User: The target is a bacterial PD(D/E)XK endonuclease domain-containing protein.

Target sequence: MRGHTMSVVFKRIRYVDLNAKQKENYNYQKASAVLADYGYVTLRLSDDWQGADFIAQHIDGRTFIRVQLKSRPAFAKKYIGKDLYIAFFDGASWYLYPHDRVLDQLLDTSQVAQTLSWAERGGYSWRSAPDVLRRLLESYKLSS

Starting minibinder: MKESIDKFMDFMEFLQSGPGNEAEARRGLAELKNAIASDDPELARQFELMFENFERAIEERYSQ

Computed backbone of the complex, before any changes:
Amino acid sequence: MRGHTMSVVFKRIRYVDLNAKQKENYNYQKASAVLADYGYVTLRLSDDWQGADFIAQHIDGRTFIRVQLKSRPAFAKKYIGKDLYIAFFDGASWYLYPHDRVLDQLLDTSQVAQTLSWAERGGYSWRSAPDVLRRLLESYKLSS
Amino acid sequence: MKESIDKFMDFMEFLQSGPGNEAEARRGLAELKNAIASDDPELARQFELMFENFERAIEERYSQ
């Protein structure tokens, strides 16, 4: 057994082994780290704050965004008009997209509005984004 | 927390409106800092960098 002065051993974890709260924290930390490269400072919000998981202020002091973290691309009627951005990781890159603008583009270019999911559940969420959505989201990919 | 975030957003909009002089902008920032600190001192510490970014923005706008 090593003594009190032993160094910490750093072993990589697998995301799938994290519980739900650990995953939420992991995703916030990763999203915040990517946004730092774009000059944003983030403040994590409480679990019950209206639709946003964190806010981000640009270091210019003039620009801010409200962000909802998702595990995949998603839209909800309850987010309409709230000036929210959606952040998700697709396994390779982070994406940060304006909810309402991309939703409008999606509705204009597909028949998604005629699905039972939108009419009955008031939202969309995809395990794998359809091609039309993937093309729309390409402009919102964050580079690391 | 919600009330403090709302006040933060109101101040952001106030700055974006282009208040007429530096004293007005600085008074608004001081009021924001005090309001957040009164609501939750721990939250005020979390806002410190954001307050500094506001201070820089005010200085840049009114440095004539």

Reply: All the structures and outcomes discussed here are computed predictions about the binding interface, not measurements.

User: In what direction, if any, would changing the binder's Ala57 to Leu move binding?

Reply: Sharply downward, by prediction. Ala57, on helix 3, rests against the target's Gly61. Leucine also reaches target Arg62, but the binder's Lys2, Met9 and Met12 each lose a contact. The bulkier side chain may shift helix 1 out of place.

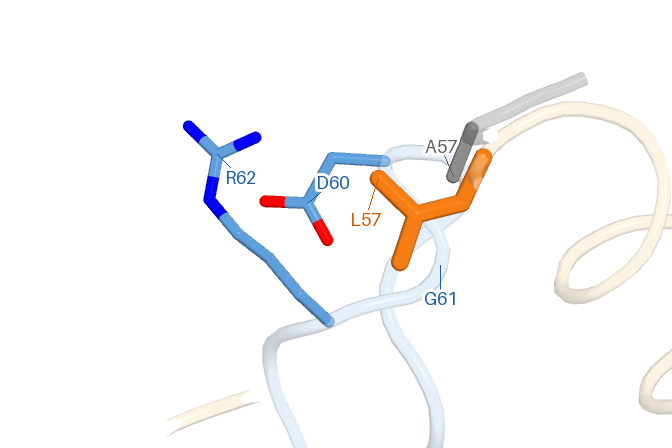
Ala57 to Leu near target Gly61 and Arg62, with the old side chain gray, the new one orange and target residues blue. In every panel, a dashed line is a polar contact in that particular model; the text follows the consensus of the predictions, so the two can differ.

User: Is Met50 to Phe a neutral change?

Reply: Yes, it is predicted to be about neutral, so the starting design remains the current lead. Met50, on helix 3, lies across the target's strands at Val41, Thr42, Leu43, Ile55 and Gln57, and its backbone hydrogen-bonds to that glutamine. Phenylalanine keeps all of this, suggesting that either large nonpolar side chain fits.

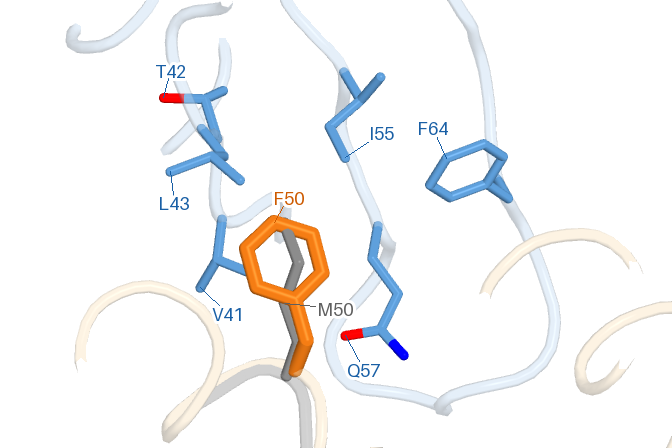
Met50 to Phe among target Val41, Leu43, Ile55 and Gln57.

User: Does the Glu60 to Phe variant retain less affinity than the current lead?

Reply: No, its predicted affinity is about the same, and the lead stands. Glu60, on helix 3, forms a salt bridge with Arg62 in a target loop. Phenylalanine lies against that arginine instead, which may make up for the lost charge pair.

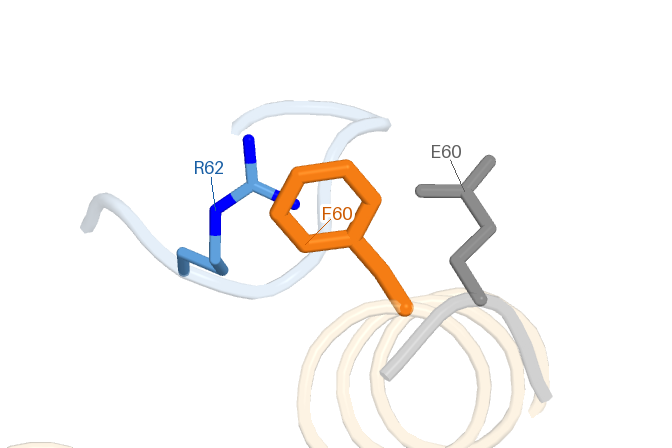
Glu60 to Phe beside target Arg62.

User: How do Lys2 to Ala, Gln16 to Met and Asn53 to Ser together affect recognition of the target?

Reply: Predicted recognition suffers badly. On the lead's helix 1, Lys2 touches target Trp49 and Gln16 hydrogen-bonds to the backbone of target Arg62. On helix 3, Asn53 hydrogen-bonds to target Gln57 and touches target Ile59. The variant cannot be placed reliably on the target. Losing those hydrogen bonds may matter, but no single substitution can be blamed.

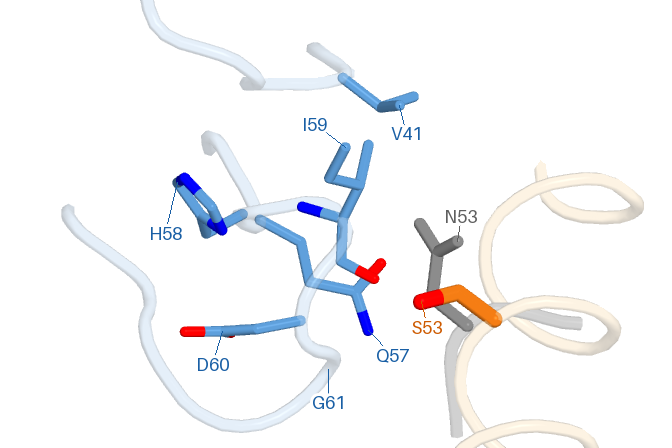
Asn53 to Ser, overlaid on the earlier design's pose, near target Gln57 and Ile59.

User: What would you expect from Asn53 to His alone?

Reply: Expect much weaker binding, with no dependable bound arrangement. Histidine can form hydrogen bonds, but its ring is larger than asparagine's amide and positions its polar atoms differently. It probably cannot reproduce the fit against target Gln57 and Ile59.

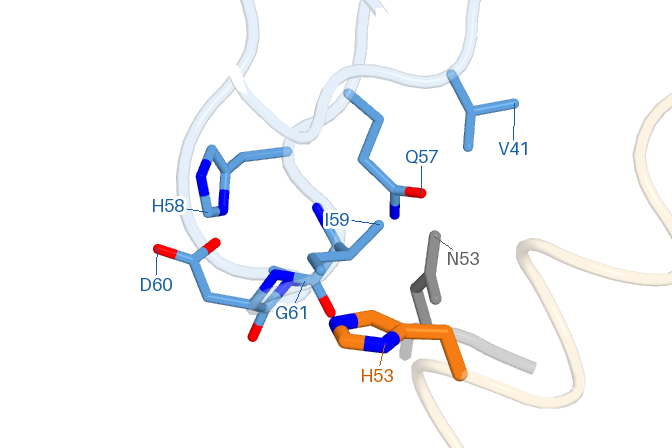
Asn53 to His, overlaid on the earlier design's pose, near target Gln57, His58 and Ile59.

User: Which way would Asn53 to Phe move binding?

Reply: Far downward in the prediction, again without a trustworthy placement. A phenyl ring cannot replace the hydrogen bond to target Gln57, and it may crowd the neighbouring target loop.

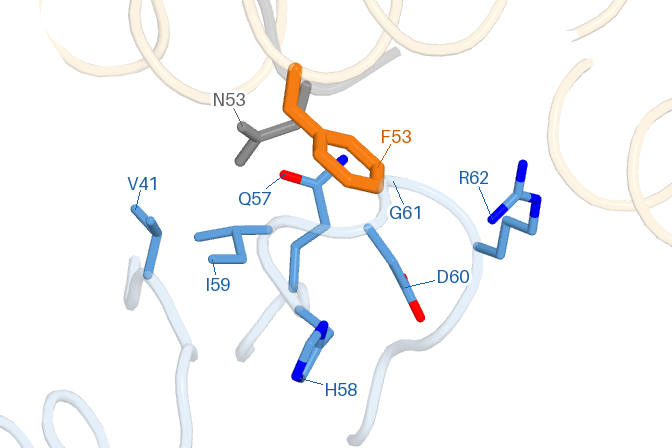
Asn53 to Phe, overlaid on the earlier design's pose, beside target Gln57 through Arg62.

User: Is Ile5 to Leu neutral as far as binding goes?

Reply: Yes, essentially neutral as modelled, so it is not adopted. At this helix 1 position, both isomers nestle against the target's loop residues Leu45 and Trp49, which seem to accept either nonpolar shape. The binder's Lys2 gains a hydrogen bond to the backbone of target Asp48, without evident benefit.

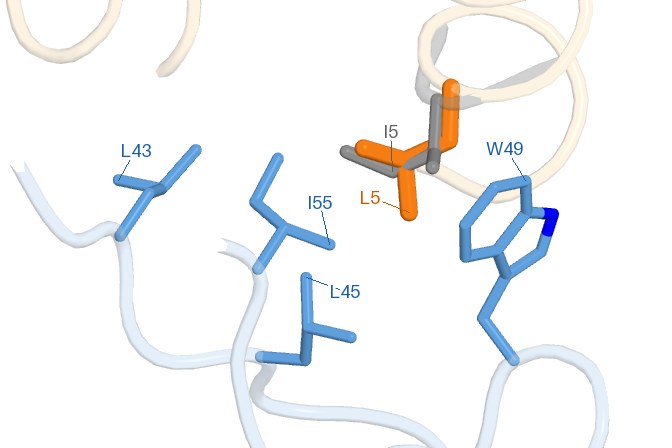
Ile5 to Leu beside target Leu45 and Trp49.

User: Does a variant with Met9 to Gln, Met50 to Val and Ala57 to Glu retain less affinity than the current lead?

Reply: Yes, it is predicted to retain far less. In the lead, Met9 on helix 1 meets target Phe64 and Arg66, Met50 covers the target's strands, and Ala57 sits against target Gly61. Where the variant would sit is uncertain. Added polarity at 9, shorter reach at 50 and a larger, charged group at 57 could each contribute.

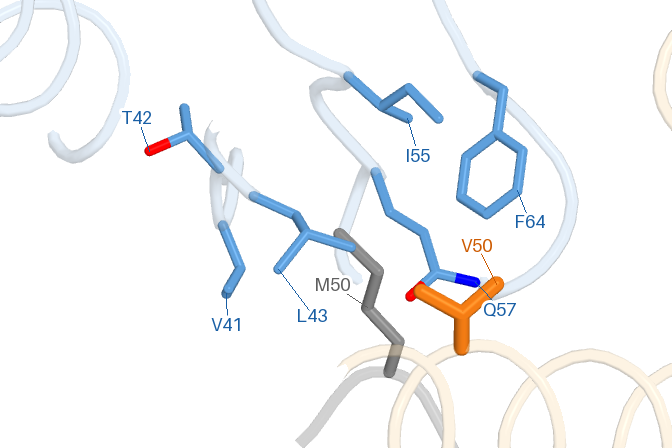
Met50 to Val among target Val41, Leu43, Ile55 and Gln57.

User: I wonder what Met50 to Tyr does to recognition.

Reply: Modelled recognition suffers greatly. Tyrosine hydrogen-bonds to the backbone of target Thr42 and Leu43 but loses touch with target Ile55, and the binder's Lys2 and Gln46 lose contacts too. Since phenylalanine is tolerated, the hydroxyl is the likely problem: accommodating it on this largely nonpolar patch may cost more than its hydrogen bonds return.

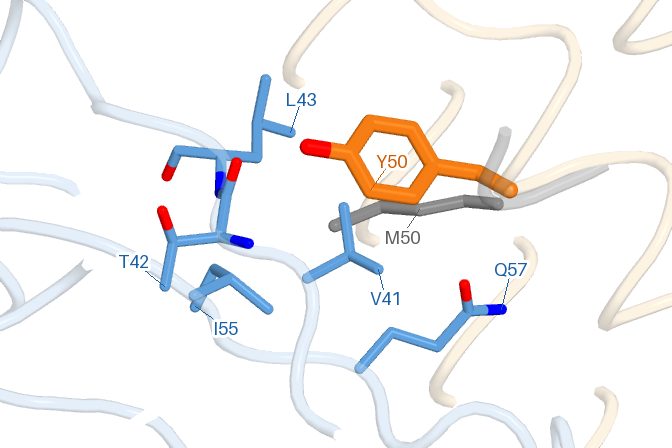
Met50 to Tyr near target Thr42, Leu43 and Ile55.

User: What would you expect from Phe8 to Gln?

Reply: Expect far weaker binding. Phe8, on helix 1, leans on Ile55 in one of the target's strands. With glutamine there, no reliable binding arrangement emerges. A polar amide is probably a poor partner for that hydrophobic surface.

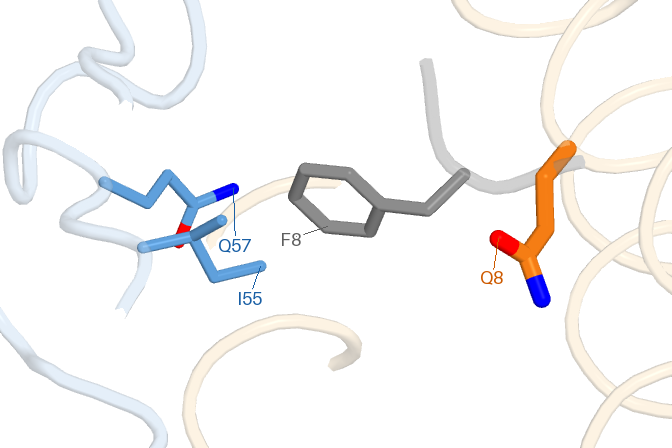
Phe8 to Gln, overlaid on the earlier design's pose, near target Ile55 and Gln57.

User: In what direction would Lys2 to Ser, Phe47 to Leu and Met50 to Phe together move binding?

Reply: Upward, by prediction. This variant becomes the current lead, with all three substitutions carried forward. Ser2 only grazes target Trp49, Leu47 on helix 3 keeps the old ring's contact with target Leu43, and Phe50 covers methionine's patch except for target Ile55.

Elsewhere, the binder's Met9 reaches target Ile55, Met12 trades target Arg62 for Gln57, and Glu13 forms a salt bridge with target Arg66. Phe50 alone is about neutral, so the gain seems to need at least one of the other substitutions, whose effects cannot be separated here.

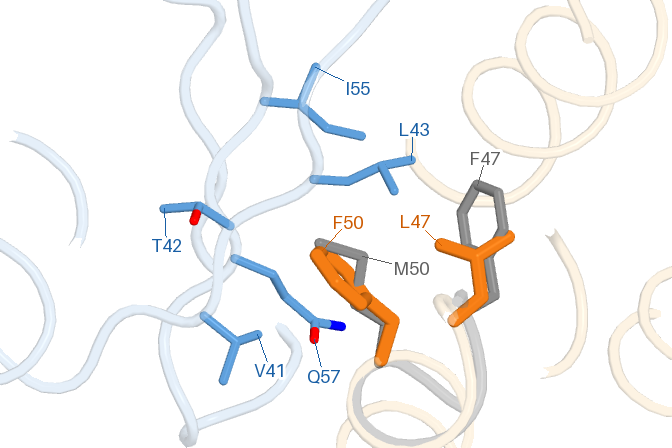
Met50 to Phe and Phe47 to Leu among target Val41, Leu43, Ile55 and Gln57.

User: Is Leu47 to Gly a neutral change?

Reply: No, it is predicted to be very detrimental. Leu47 touches target Leu43, whereas glycine makes no lasting contact with the target. New contacts from the binder's Phe50 and Phe54 do not compensate. Removing the side chain may leave a gap, and glycine's flexibility may also destabilise helix 3.

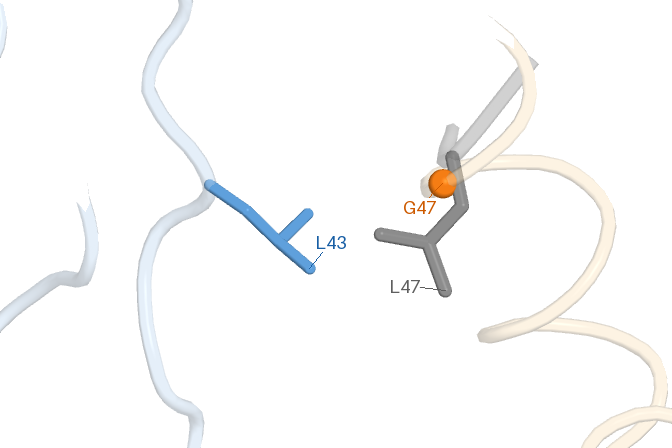
Leu47 to Gly beside target Leu43.

User: Does the Glu13 to Tyr variant retain less affinity than the current lead?

Reply: No, its computed affinity is much the same, so Glu13 stays. This helix 1 position gives up its salt bridge with target Arg66, and the tyrosine ring settles against target Phe64. The aromatic contact may roughly offset the lost ionic one.

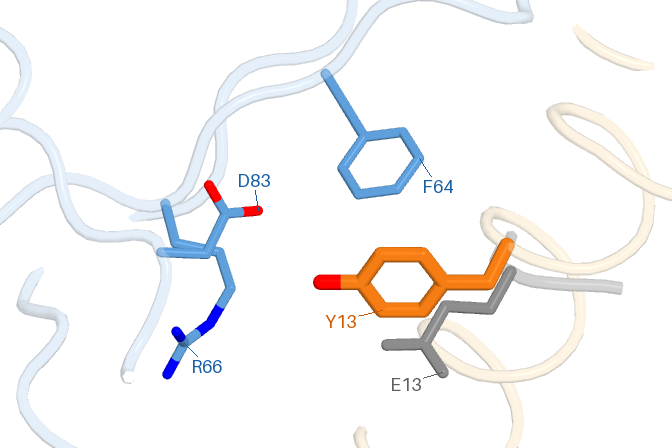
Glu13 to Tyr near target Phe64, Arg66 and Asp83.

User: Can you help me understand how Met12 to Phe affects recognition?

Reply: Predicted recognition looks essentially the same, and the lead is unchanged. Met12, on helix 1, touches target Gln57 and Phe64, while phenylalanine touches target Arg62 and Phe64. The binder's Phe50 regains target Ile55 and Glu13 loses its salt bridge, among other shifts that appear to cancel out.

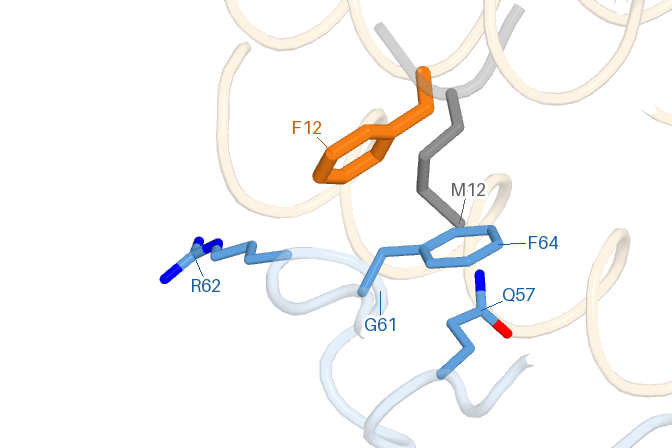
Met12 to Phe near target Gln57, Arg62 and Phe64.

User: What would you expect if Asn53 to Leu were applied to this lead?

Reply: Expect much weaker binding, and the model gives no firm position for the binder. Leucine is close to asparagine in size and branching, but its side chain cannot hydrogen-bond to target Gln57. Taken with histidine and phenylalanine, this suggests that the site needs asparagine's particular placement of polar atoms.

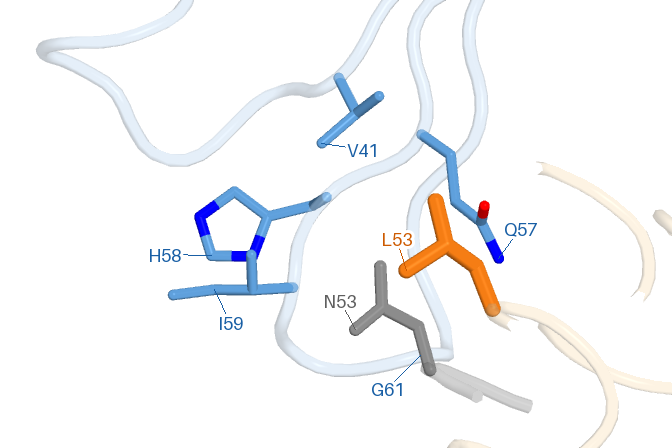
Asn53 to Leu near target Val41, Gln57 and Ile59.

User: Which way, if any, would changing the binder's Leu43 to Val move binding?

Reply: Predicted binding stays put, so leucine remains. The binder's Leu43, on helix 3, touches the target's own Leu43, and the shorter valine has no consistent contact. Either that interaction contributes little, or changes elsewhere make up for it, such as the binder's Phe8 reaching target Phe64.

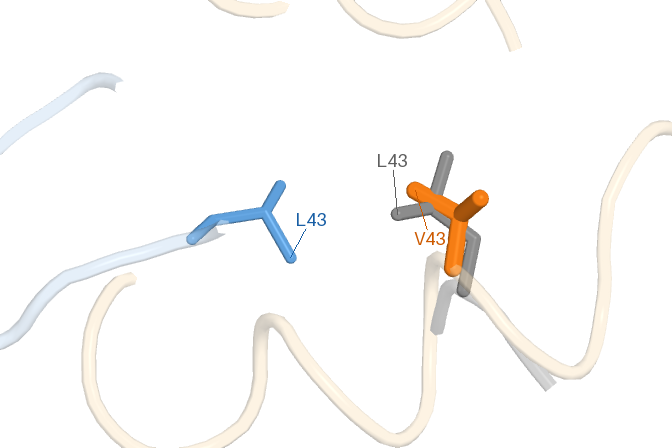
The binder's Leu43 to Val beside the target's Leu43.

User: Is Phe8 to Leu neutral for binding?

Reply: No, it is beneficial as modelled, and it joins the current lead. Phe8 rests on target Ile55, whereas Leu8 meets target Phe64. The binder's Phe50 now reaches both of those residues and its Phe54 reaches target Phe64, although Met9, Met12 and Gln16 each lose a contact. The smaller side chain may let helix 3 settle more snugly while, unlike glutamine, keeping the patch nonpolar.

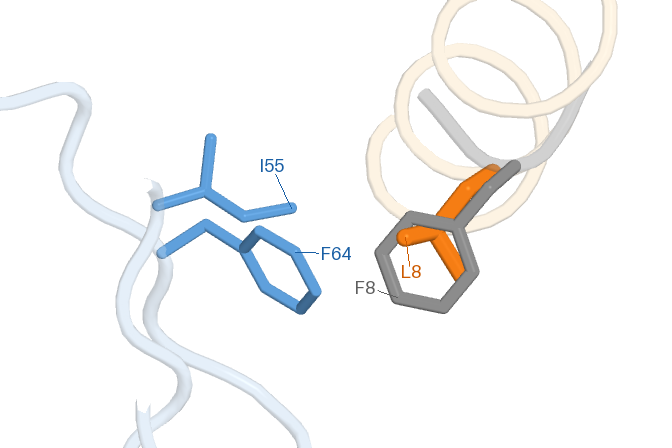
Phe8 to Leu near target Ile55 and Phe64.

User: Does the Met12 to His variant retain less affinity than the current lead?

Reply: No, it is predicted to hold more, and it becomes the lead. Met12 now touches only target Phe64. Histidine keeps that contact and adds target Thr63, while the binder's Ile5 gains target Ile55. Since phenylalanine brings no gain in the earlier lead, a smaller, more polar ring may suit this strand better. No new hydrogen bond appears, so that explanation is tentative.

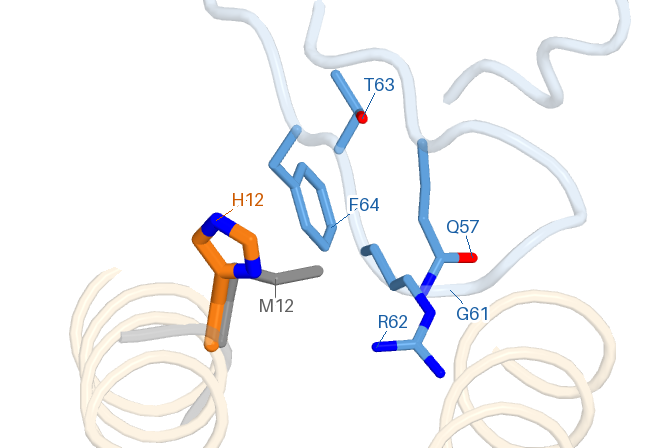
Met12 to His near target Arg62, Thr63 and Phe64.

User: Which design is best overall?

Reply: The one carrying Lys2 to Ser, Phe8 to Leu, Met12 to His, Phe47 to Leu and Met50 to Phe. It is predicted to bind far better than the starting design, and its interface is modelled with confidence.

Final sequence: MSESIDKLMDFHEFLQSGPGNEAEARRGLAELKNAIASDDPELARQLELFFENFERAIEERYSQ

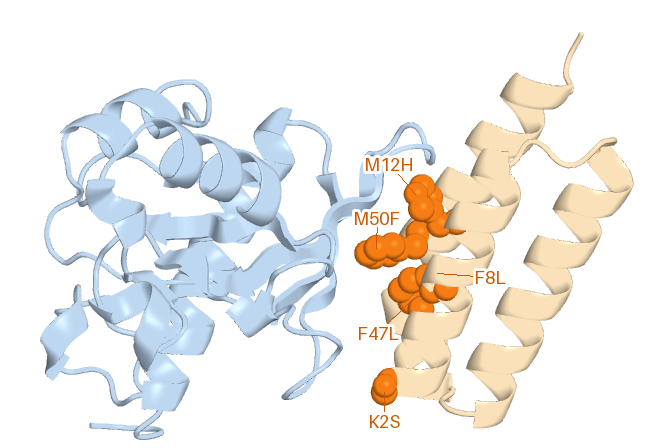
The whole final complex, with the target pale blue, the binder pale orange and the side chains that differ from the start as orange spheres.

User: So what does this target want from a binder?

Reply: The predictions favor two helices covering the target's hydrophobic strand surface at Val41, Leu43, Ile55 and Phe64. Binder position 50 is central and suits a large nonpolar side chain, phenylalanine or methionine. Around it, they favor leucine at 8, histidine at 12 and a hydrophobic side chain at 47, with isoleucine or leucine at 5 facing target Leu45 and Trp49.

The clearest polar preference is for Asn53, hydrogen-bonded to target Gln57. In the final model, the binder's Asp6, Gln16 and Arg56 also hydrogen-bond to target loops, though their individual worth is unknown. The salt bridges from Glu13 and Glu60 each seem replaceable by an aromatic contact.

The predictions argue against replacing Asn53, and against glutamine at 8, glycine at 47, tyrosine at 50 and added bulk at 57, where alanine sits against target Gly61.